A binder at this site has to cover greasy side chains displayed on β-strands while finding hydrogen-bond partners for the backbone of an adjoining loop. The target is a PqqD family peptide modification chaperone from Rathayibacter, and the binder is a nanobody.

Target sequence: MWQYSGDVAFVESAESVYCLSLIDPQGRVVLLEGSGAEIWRALPERSTEDVIARMESIVGTDVHGLQNAVSVFVEHLHALGFIVEV

Starting nanobody: QVQLQESGGGSVQAGGSLTLSCAASGYDFDELFMGWFRQAPGKENEGVAAITPDGDRTTYADSVKGRFTISRDNAKDTVYLRMNSLKPEDTAIYYCASYPVRRRARFDDTYWGQGTQVTVSS

The two are predicted to dock like this:
Amino acid sequence: MWQYSGDVAFVESAESVYCLSLIDPQGRVVLLEGSGAEIWRALPERSTEDVIARMESIVGTDVHGLQNAVSVFVEHLHALGFIVEV
Amino acid sequence: QVQLQESGGGSVQAGGSLTLSCAASGYDFDELFMGWFRQAPGKENEGVAAITPDGDRTTYADSVKGRFTISRDNAKDTVYLRMNSLKPEDTAIYYCASYPVRRRARFDDTYWGQGTQVTVSS
């Protein structure tokens, strides 16, 4: 199950999500747009498989490579320290 | 261009308190995501606290939770860091940081103040 990291501040503006991790020493803000923003919104209290299922309900199950794209994106957010597995 | 000026730094003994201020100009303050970072001698810069443009959400580093409070006054274009129960480990240069959040324009750059020194002696 994923949760947002306690070190992350974020705000939504114009359907995008602006994320800052306090552990980034350069204080960079990451902008999530489109399906990246939808994945972000789906993450709390879900496994990666549940996020994939949610994204399939939004964009359809016949989108090529969706499962892999969601998995890679979720792992990237985890590597950046934006989410934690609980 | 966002310009940021920190103030309120100084020397205090452990257990003491300070409040830092950061005045912002050159941008619509209501669209700025604001944060405080600090850098101790020989250490990497680290995030201390952040606050959303409207003040609805705040985030703190674990090392300062319960002791530090970030707040903002959008009528005065100012963000604050109230620091209580200060420890020698809090000794650092504290930097104000801002992050424009705009629907029609993107600024990927973080804007930084010049820093204010906080020294906590035992």
């Amino acid at each position: 199950m994923w949760q947002y990291s306690g070190d992350v501040a974020f705000v939504e503006s114009a359907e995008s999500v602006y994320c800052l991790s306090l552990i980034d020493p350069q204080g960079r803000v990451v902008l999530l747009e489109g399906s990246g923003a939808e994945i972000w919104r789906a993450l709390p209290e879900r496994s990666t498989e549940d996020v994939i299922a949610r994204m399939e309900s939004i964009v359809g199950t016949d989108v090529h490579g969706l499962q892999n794209a969601v998995s890679v994106f979720v792992e990237h957010l985890h590597a950046l320290g934006f989410i934690v597995e609980v | 261009q966002v310009q940021l000026q920190e103030s309120g730094g100084g020397s205090v003994q452990a257990g003491g308190s300070l409040t830092l201020s950061c005045a912002a100009s050159g941008y619509d303050f209501d669209e700025l995501f604001m944060g405080w970072f600090r850098q101790a001698p020989g250490k990497e810069n680290e995030g201390v606290a952040a606050i959303t443009p409207d003040g609805d959400r705040t985030t703190y580093a674990d090392s300062v939770k319960g002791r530090f409070t970030i707040s903002r006054d959008n009528a005065k274009d100012t963000v604050y860091l109230r620091m209580n129960s200060l420890k020698p480990e809090d000794t650092a240069i504290y930097y104000c940081a801002s992050y424009p959040v705009r629907r029609r324009a993107r600024f990927d750059d973080t804007y930084w103040g010049q820093g204010t020194q906080v020294t906590v002696s035992s």

All structures and binding effects here are computed, not measured, and may be mistaken. Numbering runs sequentially along each chain rather than by an antibody scheme, and residues belong to the binder unless marked as the target's. Each design modifies the template, meaning the best sequence so far, initially the starting nanobody.

## Design 1: Two arginines

What does Arg57Phe + Arg106Val do?

Prediction: The pair is computed to be unfavorable. Arg57 in CDR2 lies against target Phe10, while Arg106 in CDR3 has no steady partner. Phenylalanine might seem a natural neighbor for that ring, but the variant cannot be placed reliably, so the cause is unresolved.

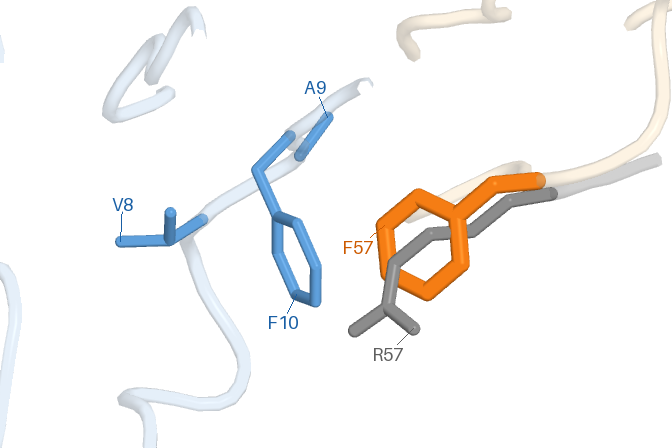
Arg57Phe beside target Val8, Ala9 and Phe10, with the old side chain gray, the new one orange and target residues blue. Each close-up shows one of several predicted models, with close polar atoms joined by dashes; some don't hold up in repeat predictions, and the text doesn't count them.

## Design 2: Threonines to valines

How does Thr52Val + Tyr99Ala + Arg103Tyr + Thr110Val fare?

Prediction: It is disfavored by the calculation. In the template, Thr52, Tyr99 and Arg103 touch target Val11, Val29 and Ala14, respectively, and Thr110 hydrogen-bonds to the backbone of target Gly27. Valine mimics threonine's shape without its hydroxyl, so losing that bond may contribute, though the new arrangement is uncertain.

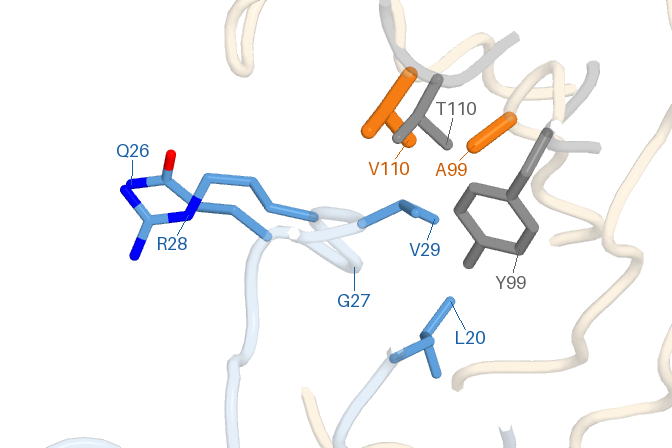
Thr110Val and Tyr99Ala near target Leu20, Gly27 and Val29.

## Design 3: Aliphatic side chains

What follows from Arg57Ile + Tyr99Met + Arg103Ile + Arg106Leu?

Prediction: These replacements are predicted to impair binding. They put nonpolar chains where the template meets target Phe10, Val29 and Ala14, yet no dependable complex emerges. Matching grease with grease appears insufficient here.

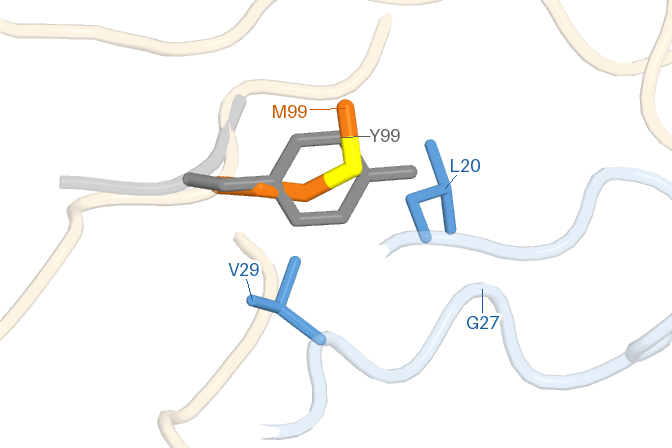
Tyr99Met overlaid on the template's pose, near target Leu20, Gly27 and Val29.

## Design 4: All three CDRs

What happens with Phe33Trp + Arg57Gly + Tyr99Arg?

Prediction: This design is less likely to bind, by the model. Phe33 in CDR1 covers target Ala9, Phe10 and Val11, where tryptophan may be too bulky. Glycine also removes the side chain meeting target Phe10, and Arg99 brings charge toward target Val29. Without a trustworthy structure, these remain possibilities.

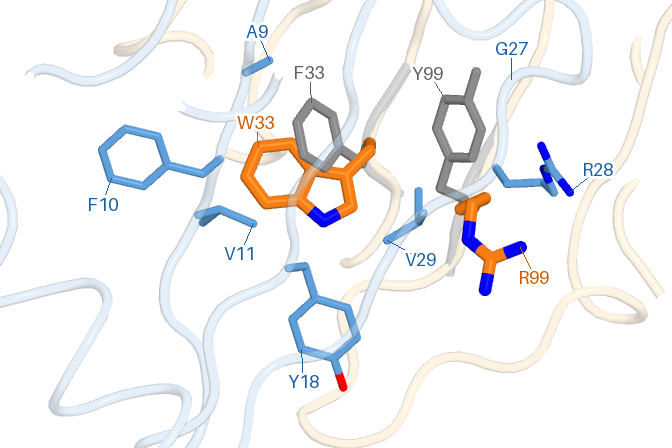
Phe33Trp and Tyr99Arg overlaid on the template's pose, near target Ala9, Phe10, Val11 and Val29.

## Design 5: The CDR3 backbone

What is the effect of Val101Pro + Arg102Asp?

Prediction: The calculation disfavors it. Val101 rests against target Val11 and Tyr18, and the backbone of Arg102 hydrogen-bonds to that tyrosine. Proline's rigid ring or the neighboring charge reversal could disturb this stretch, although the variant's placement is unclear.

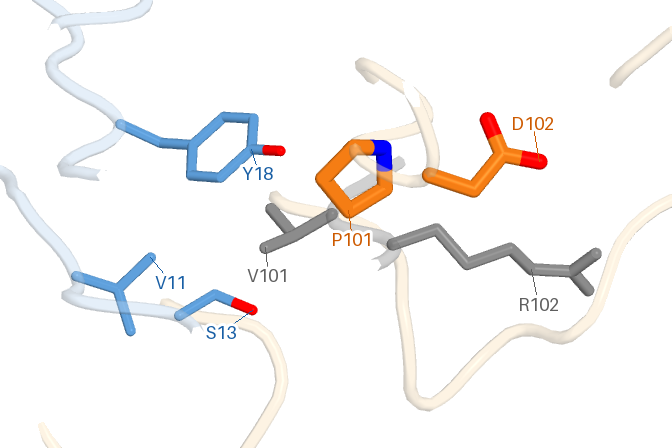
Val101Pro and Arg102Asp beside target Val11, Ser13 and Tyr18.

## Design 6: Position 59 and CDR3

How does Thr59Met + Tyr99Ser + Arg102Phe + Arg106Met compare?

Prediction: The set is computed to be unfavorable. Thr59 nestles among target Asp7, Val8, Ala9 and Leu22, hydrogen-bonding to the valine's backbone. Methionine is longer and lacks the hydroxyl. Contacts with target Val29 and Tyr18 are also at stake, and no reliable structure separates these effects.

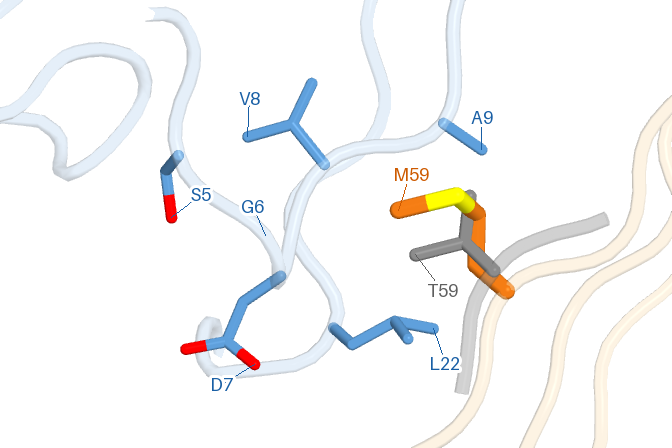
Thr59Met among target Asp7, Val8, Ala9 and Leu22.

## Design 7: The middle of CDR3

What does Arg102Asn + Ala105Arg + Phe107Ile do?

Prediction: It is predicted to improve binding, and becomes the template. Asn102 only grazes target Tyr18, where Arg102 makes a backbone hydrogen bond. Positions 105 and 107 have no steady target contact before or after, so the contacts do not explain the gain.

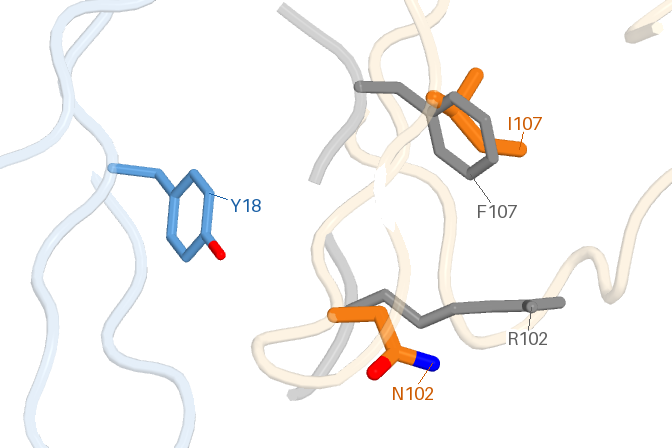
Arg102Asn and Phe107Ile with target Tyr18.

## Design 8: Two isoleucines

What comes of Arg103Ile + Thr110Ile?

Prediction: Binding is far less likely, by the model. Arg103 lies against target Ala14, and Thr110 bonds to the backbone of target Gly27. The variant has no well-defined placement, but an isoleucine side chain cannot supply that bond, a plausible cost.

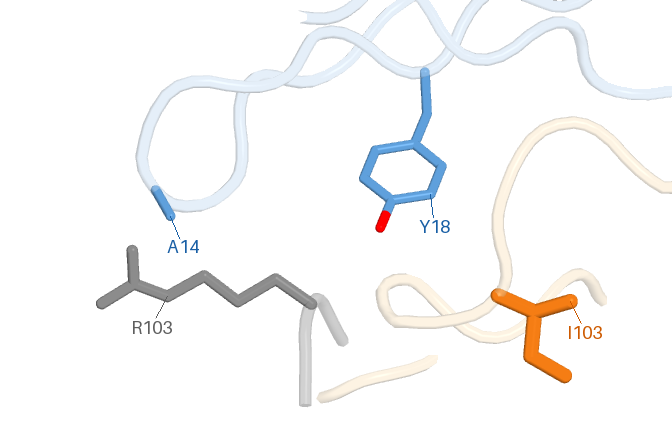
Arg103Ile overlaid on the template's pose, near target Ala14 and Tyr18.

## Design 9: Two leucines

How does Tyr99Leu + Pro100Leu fare?

Prediction: The pair is strongly disfavored by the calculation. Tyr99 now spans target Tyr18 and Val29, while Pro100 brushes the same tyrosine. Leucines change both side-chain shape and backbone freedom, perhaps rearranging CDR3, but their contacts cannot be assigned.

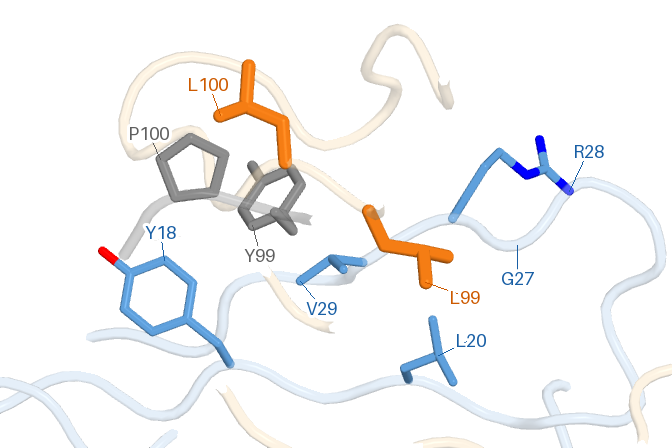
Tyr99Leu and Pro100Leu near target Tyr18, Leu20 and Val29.

## Design 10: Strand and loop contacts

What happens with Thr52Val + Pro53Ser + Tyr99His + Thr110Phe?

Prediction: It is computed to be highly unfavorable. Thr52 and Pro53 both meet target Val11, and Tyr99 meets target Tyr18 and Val29. Phe110 substitutes a large ring for the hydroxyl that bonds to target Gly27. Several contacts may therefore suffer, and no convincing complex results.

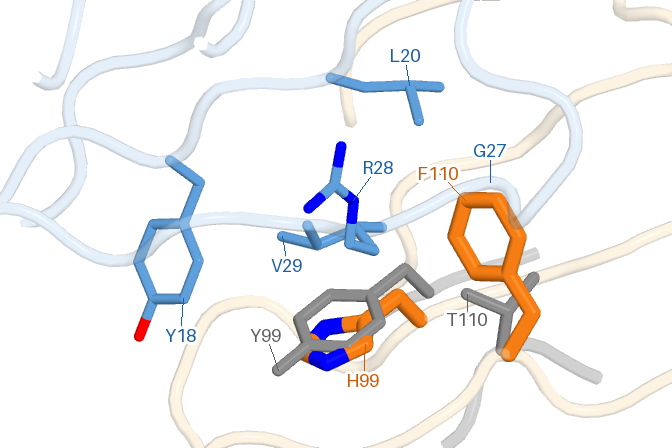
Thr110Phe and Tyr99His near target Tyr18, Gly27 and Val29.

## Design 11: Two glutamates

What is the effect of Asn102Glu + Arg103Glu?

Prediction: The pair is predicted to impair binding. Glu102 recovers a backbone hydrogen bond to target Tyr18, and Arg57 gains a bond to the backbone of target Phe10. However, Glu103 scarcely reaches target Ala14, and framework Trp112 leaves target Gly27. Lost packing or added negative charge may outweigh the new bonds.

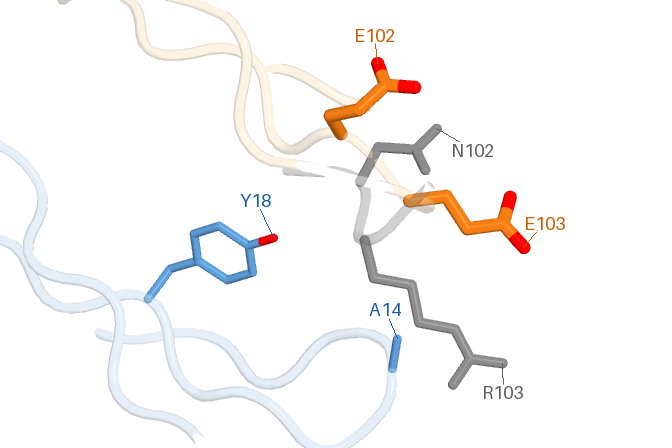
Arg103Glu and Asn102Glu beside target Ala14 and Tyr18.

## Design 12: CDR2 and CDR3 together

What follows from Thr52Ile + Asp54Thr + Pro100Gly + Arg106His?

Prediction: The calculation favors this set, and all four replacements enter the template. Ile52 keeps the contact with target Val11, plausibly suiting that nonpolar partner better than threonine. Position 100 still skims target Tyr18, while 54 and 106 remain without steady partners.

Elsewhere, Phe33 gains target Tyr18 and Arg57 bonds to the backbone of target Phe10, although Arg103 loosens from target Ala14. No single replacement can take the credit.

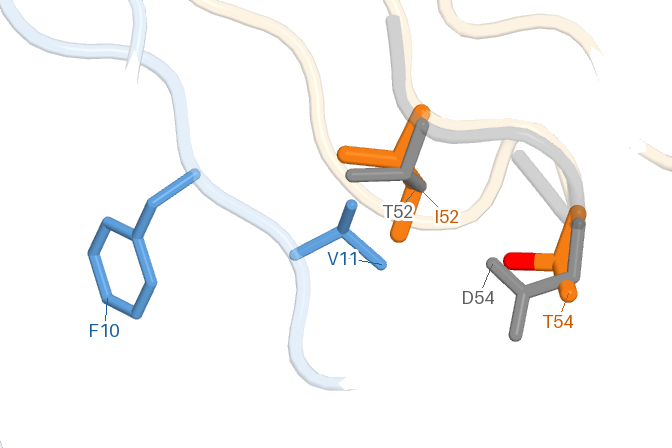
Thr52Ile and Asp54Thr near target Phe10 and Val11.

## Design 13: Moving an aromatic ring

What does Tyr99Ser + Ile107Phe do?

Prediction: It is predicted to impair binding greatly. Ser99 retains target Val29 but loses target Tyr18, while Phe107 and Phe33 both pick up that valine. Thr59 gains contacts too, but Phe37, Asn45 and Pro53 lose their packing against target Leu20, Pro25 and Val11, respectively. The exchange may shift the whole interface.

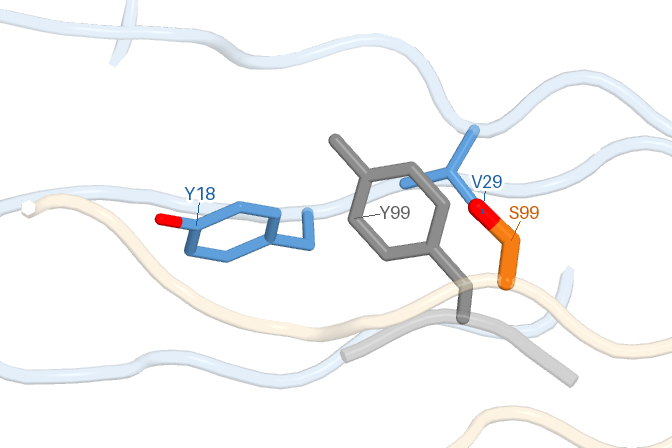
Tyr99Ser beside target Tyr18 and Val29.

## Design 14: Serine and leucine

How does Arg103Ser + Thr110Leu compare?

Prediction: This design is much less likely to bind, by the model. Arg103 now only brushes target Ala14 and Tyr18, whereas Thr110 still bonds to target Gly27. That makes the missing threonine hydroxyl the likelier cause, though the new geometry is undetermined.

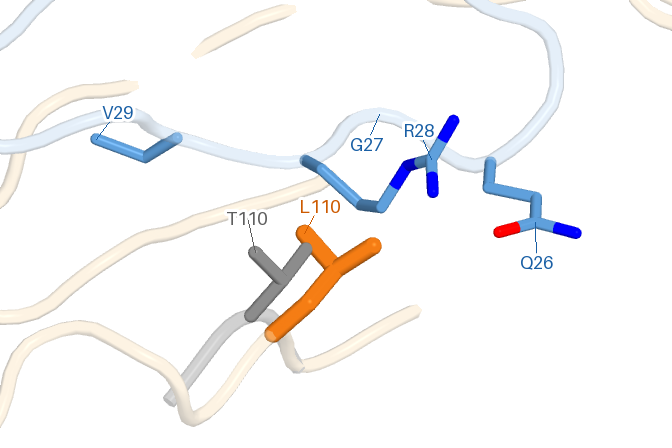
Thr110Leu near target Gln26, Gly27, Arg28 and Val29.

## Design 15: Branched side chains

What comes of Pro53Leu + Tyr99Val + Ile107Leu?

Prediction: The combination is computed to be unfavorable. Leu53 loses proline's contact with target Val11, Val99 keeps target Val29 but not Tyr18, and position 107 stays unengaged. Phe37 and Trp112 also lose target Leu20 and Gly27. New contacts from Thr59 to target Leu22 and Asp108 to target Val29 apparently fail to compensate.

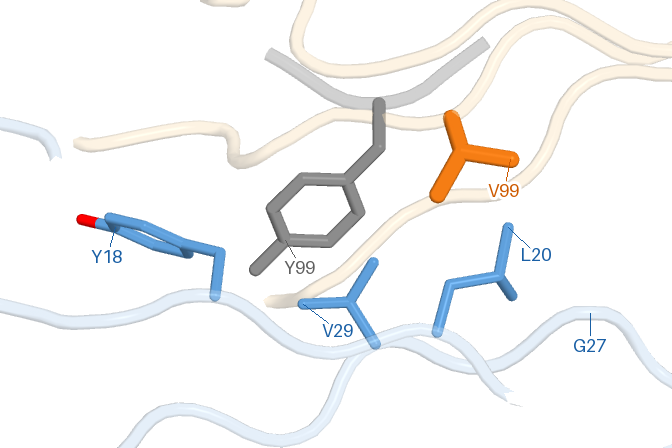
Tyr99Val near target Tyr18, Leu20 and Val29.

## Design 16: Rings and a charge

What happens with Phe33Pro + Tyr99Trp + Thr110Asp?

Prediction: The calculation strongly disfavors it. Phe33 now covers target Ala9, Phe10, Val11, Tyr18 and Leu20, a surface proline could hardly span. Trp99 adds bulk near target Tyr18 and Val29, and Asp110 puts charge beside the backbone of target Gly27. With no credible complex, any of these could matter.

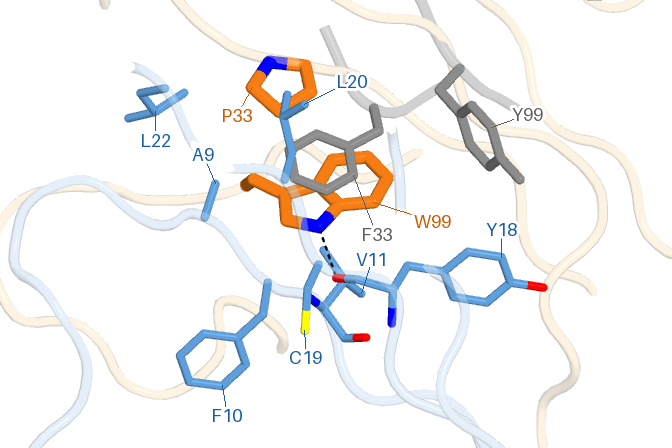
Phe33Pro and Tyr99Trp near target Ala9, Phe10, Val11, Tyr18 and Leu20.

## Design 17: Nonpolar shapes

How does Ile52Leu + Val101Pro fare?

Prediction: It is computed to be very unfavorable. Leucine moves the branch point of the side chain meeting target Val11. Val101 both touches target Tyr18 and bonds to it through the backbone, which proline, lacking an amide hydrogen, may prevent. The variant's structure is too uncertain to confirm this.

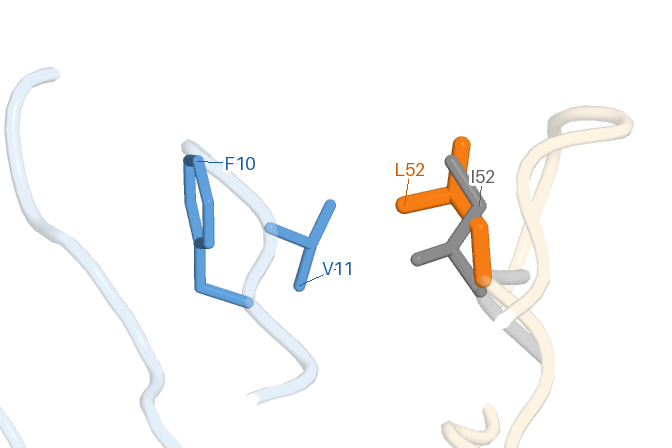
Ile52Leu overlaid on the template's pose, beside target Phe10 and Val11.

## Design 18: Positions 33, 50 and 110

What follows from Phe33His + Ala50Phe + Thr110Val?

Prediction: These replacements are predicted to impair binding severely. Histidine puts a polar ring on the greasy strands. Ala50 lightly touches target Ala9, Leu20 and Leu22, where phenylalanine may not fit, and Val110 lacks the hydroxyl for target Gly27. The model settles on no clear arrangement.

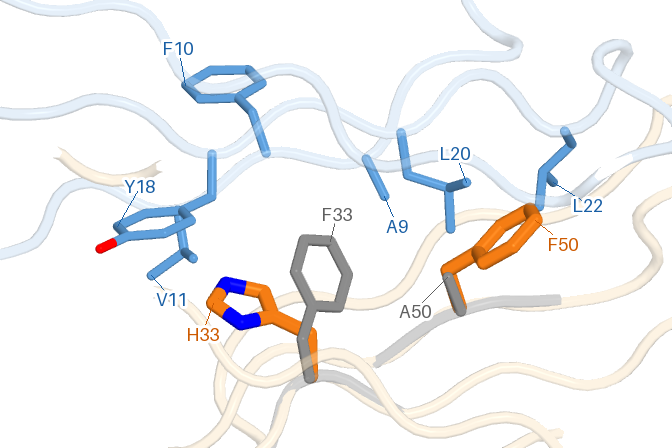
Phe33His and Ala50Phe overlaid on the template's pose, near target Ala9, Val11, Tyr18, Leu20 and Leu22.

## Design 19: Lysine and alanine

What does Gly55Lys + Tyr99Ala do?

Prediction: The pair is computed to be favorable, and both replacements are kept. Position 55 has no steady partner either way. Ala99 gives up tyrosine's packing against target Tyr18 and Val29, only grazing target Leu20 and Val29.

Meanwhile, Leu32 gains target Val11 and Tyr18, and Phe33 reaches target Cys19, although Phe37, Pro53 and Thr59 lose target Leu20, Val11 and Val8, respectively. Removing the ring may let CDR1 settle closer. Yet Ala99 in Design 2 and Ser99 in Designs 6 and 13 belong to disfavored sets, so any benefit of smallness seems to depend on context.

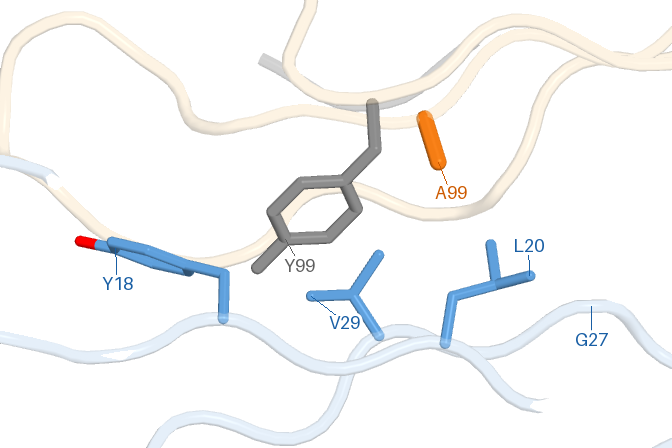
Tyr99Ala near target Tyr18, Leu20, Gly27 and Val29.

## What the predictions favor

Design 19 is the best overall and is far more likely to bind than the starting nanobody, by the model, with a confidently predicted interface. It carries Thr52Ile + Asp54Thr + Gly55Lys + Tyr99Ala + Pro100Gly + Arg102Asn + Ala105Arg + Arg106His + Phe107Ile.

Final sequence: QVQLQESGGGSVQAGGSLTLSCAASGYDFDELFMGWFRQAPGKENEGVAAIIPTKDRTTYADSVKGRFTISRDNAKDTVYLRMNSLKPEDTAIYYCASAGVNRRRHIDDTYWGQGTQVTVSS

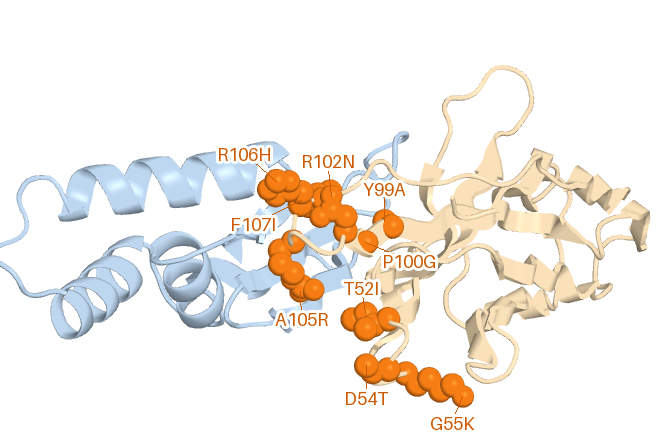
The final complex, with the target pale blue, the binder pale orange and side chains that differ from the start as orange spheres.

On the strands, the predictions favor a closely fitted nonpolar surface. Its center is Phe33, which reaches target Ala9 to Val11, Tyr18 to Leu20, and Val29. Aliphatic side chains surround it: Leu32 and Ile52 meet target Val11, while Leu32, Val101 and Ile107 meet target Tyr18. Ile107 also covers target Val29 and Leu31, and compact Thr59 sits against target Asp7, Ala9 and Leu22.

Along the target's loop, they favor backbone hydrogen bonds: Thr110 to target Gly27, and framework Asn45 and Gly47 to target Pro25 and Leu22. Framework Phe37, Glu44 and Trp112 add packing there. Small residues at 99 and 100 suit the final combination. Asp62 remains near the like charge of target Asp7, a pairing left untested.

The predictions argue against replacing Phe33 with tryptophan, histidine or proline, exchanging Thr110 for a nonpolar or acidic residue, placing proline at 101, or adding acids at 102 and 103. Because every design changes several residues, these are patterns across combinations rather than isolated effects.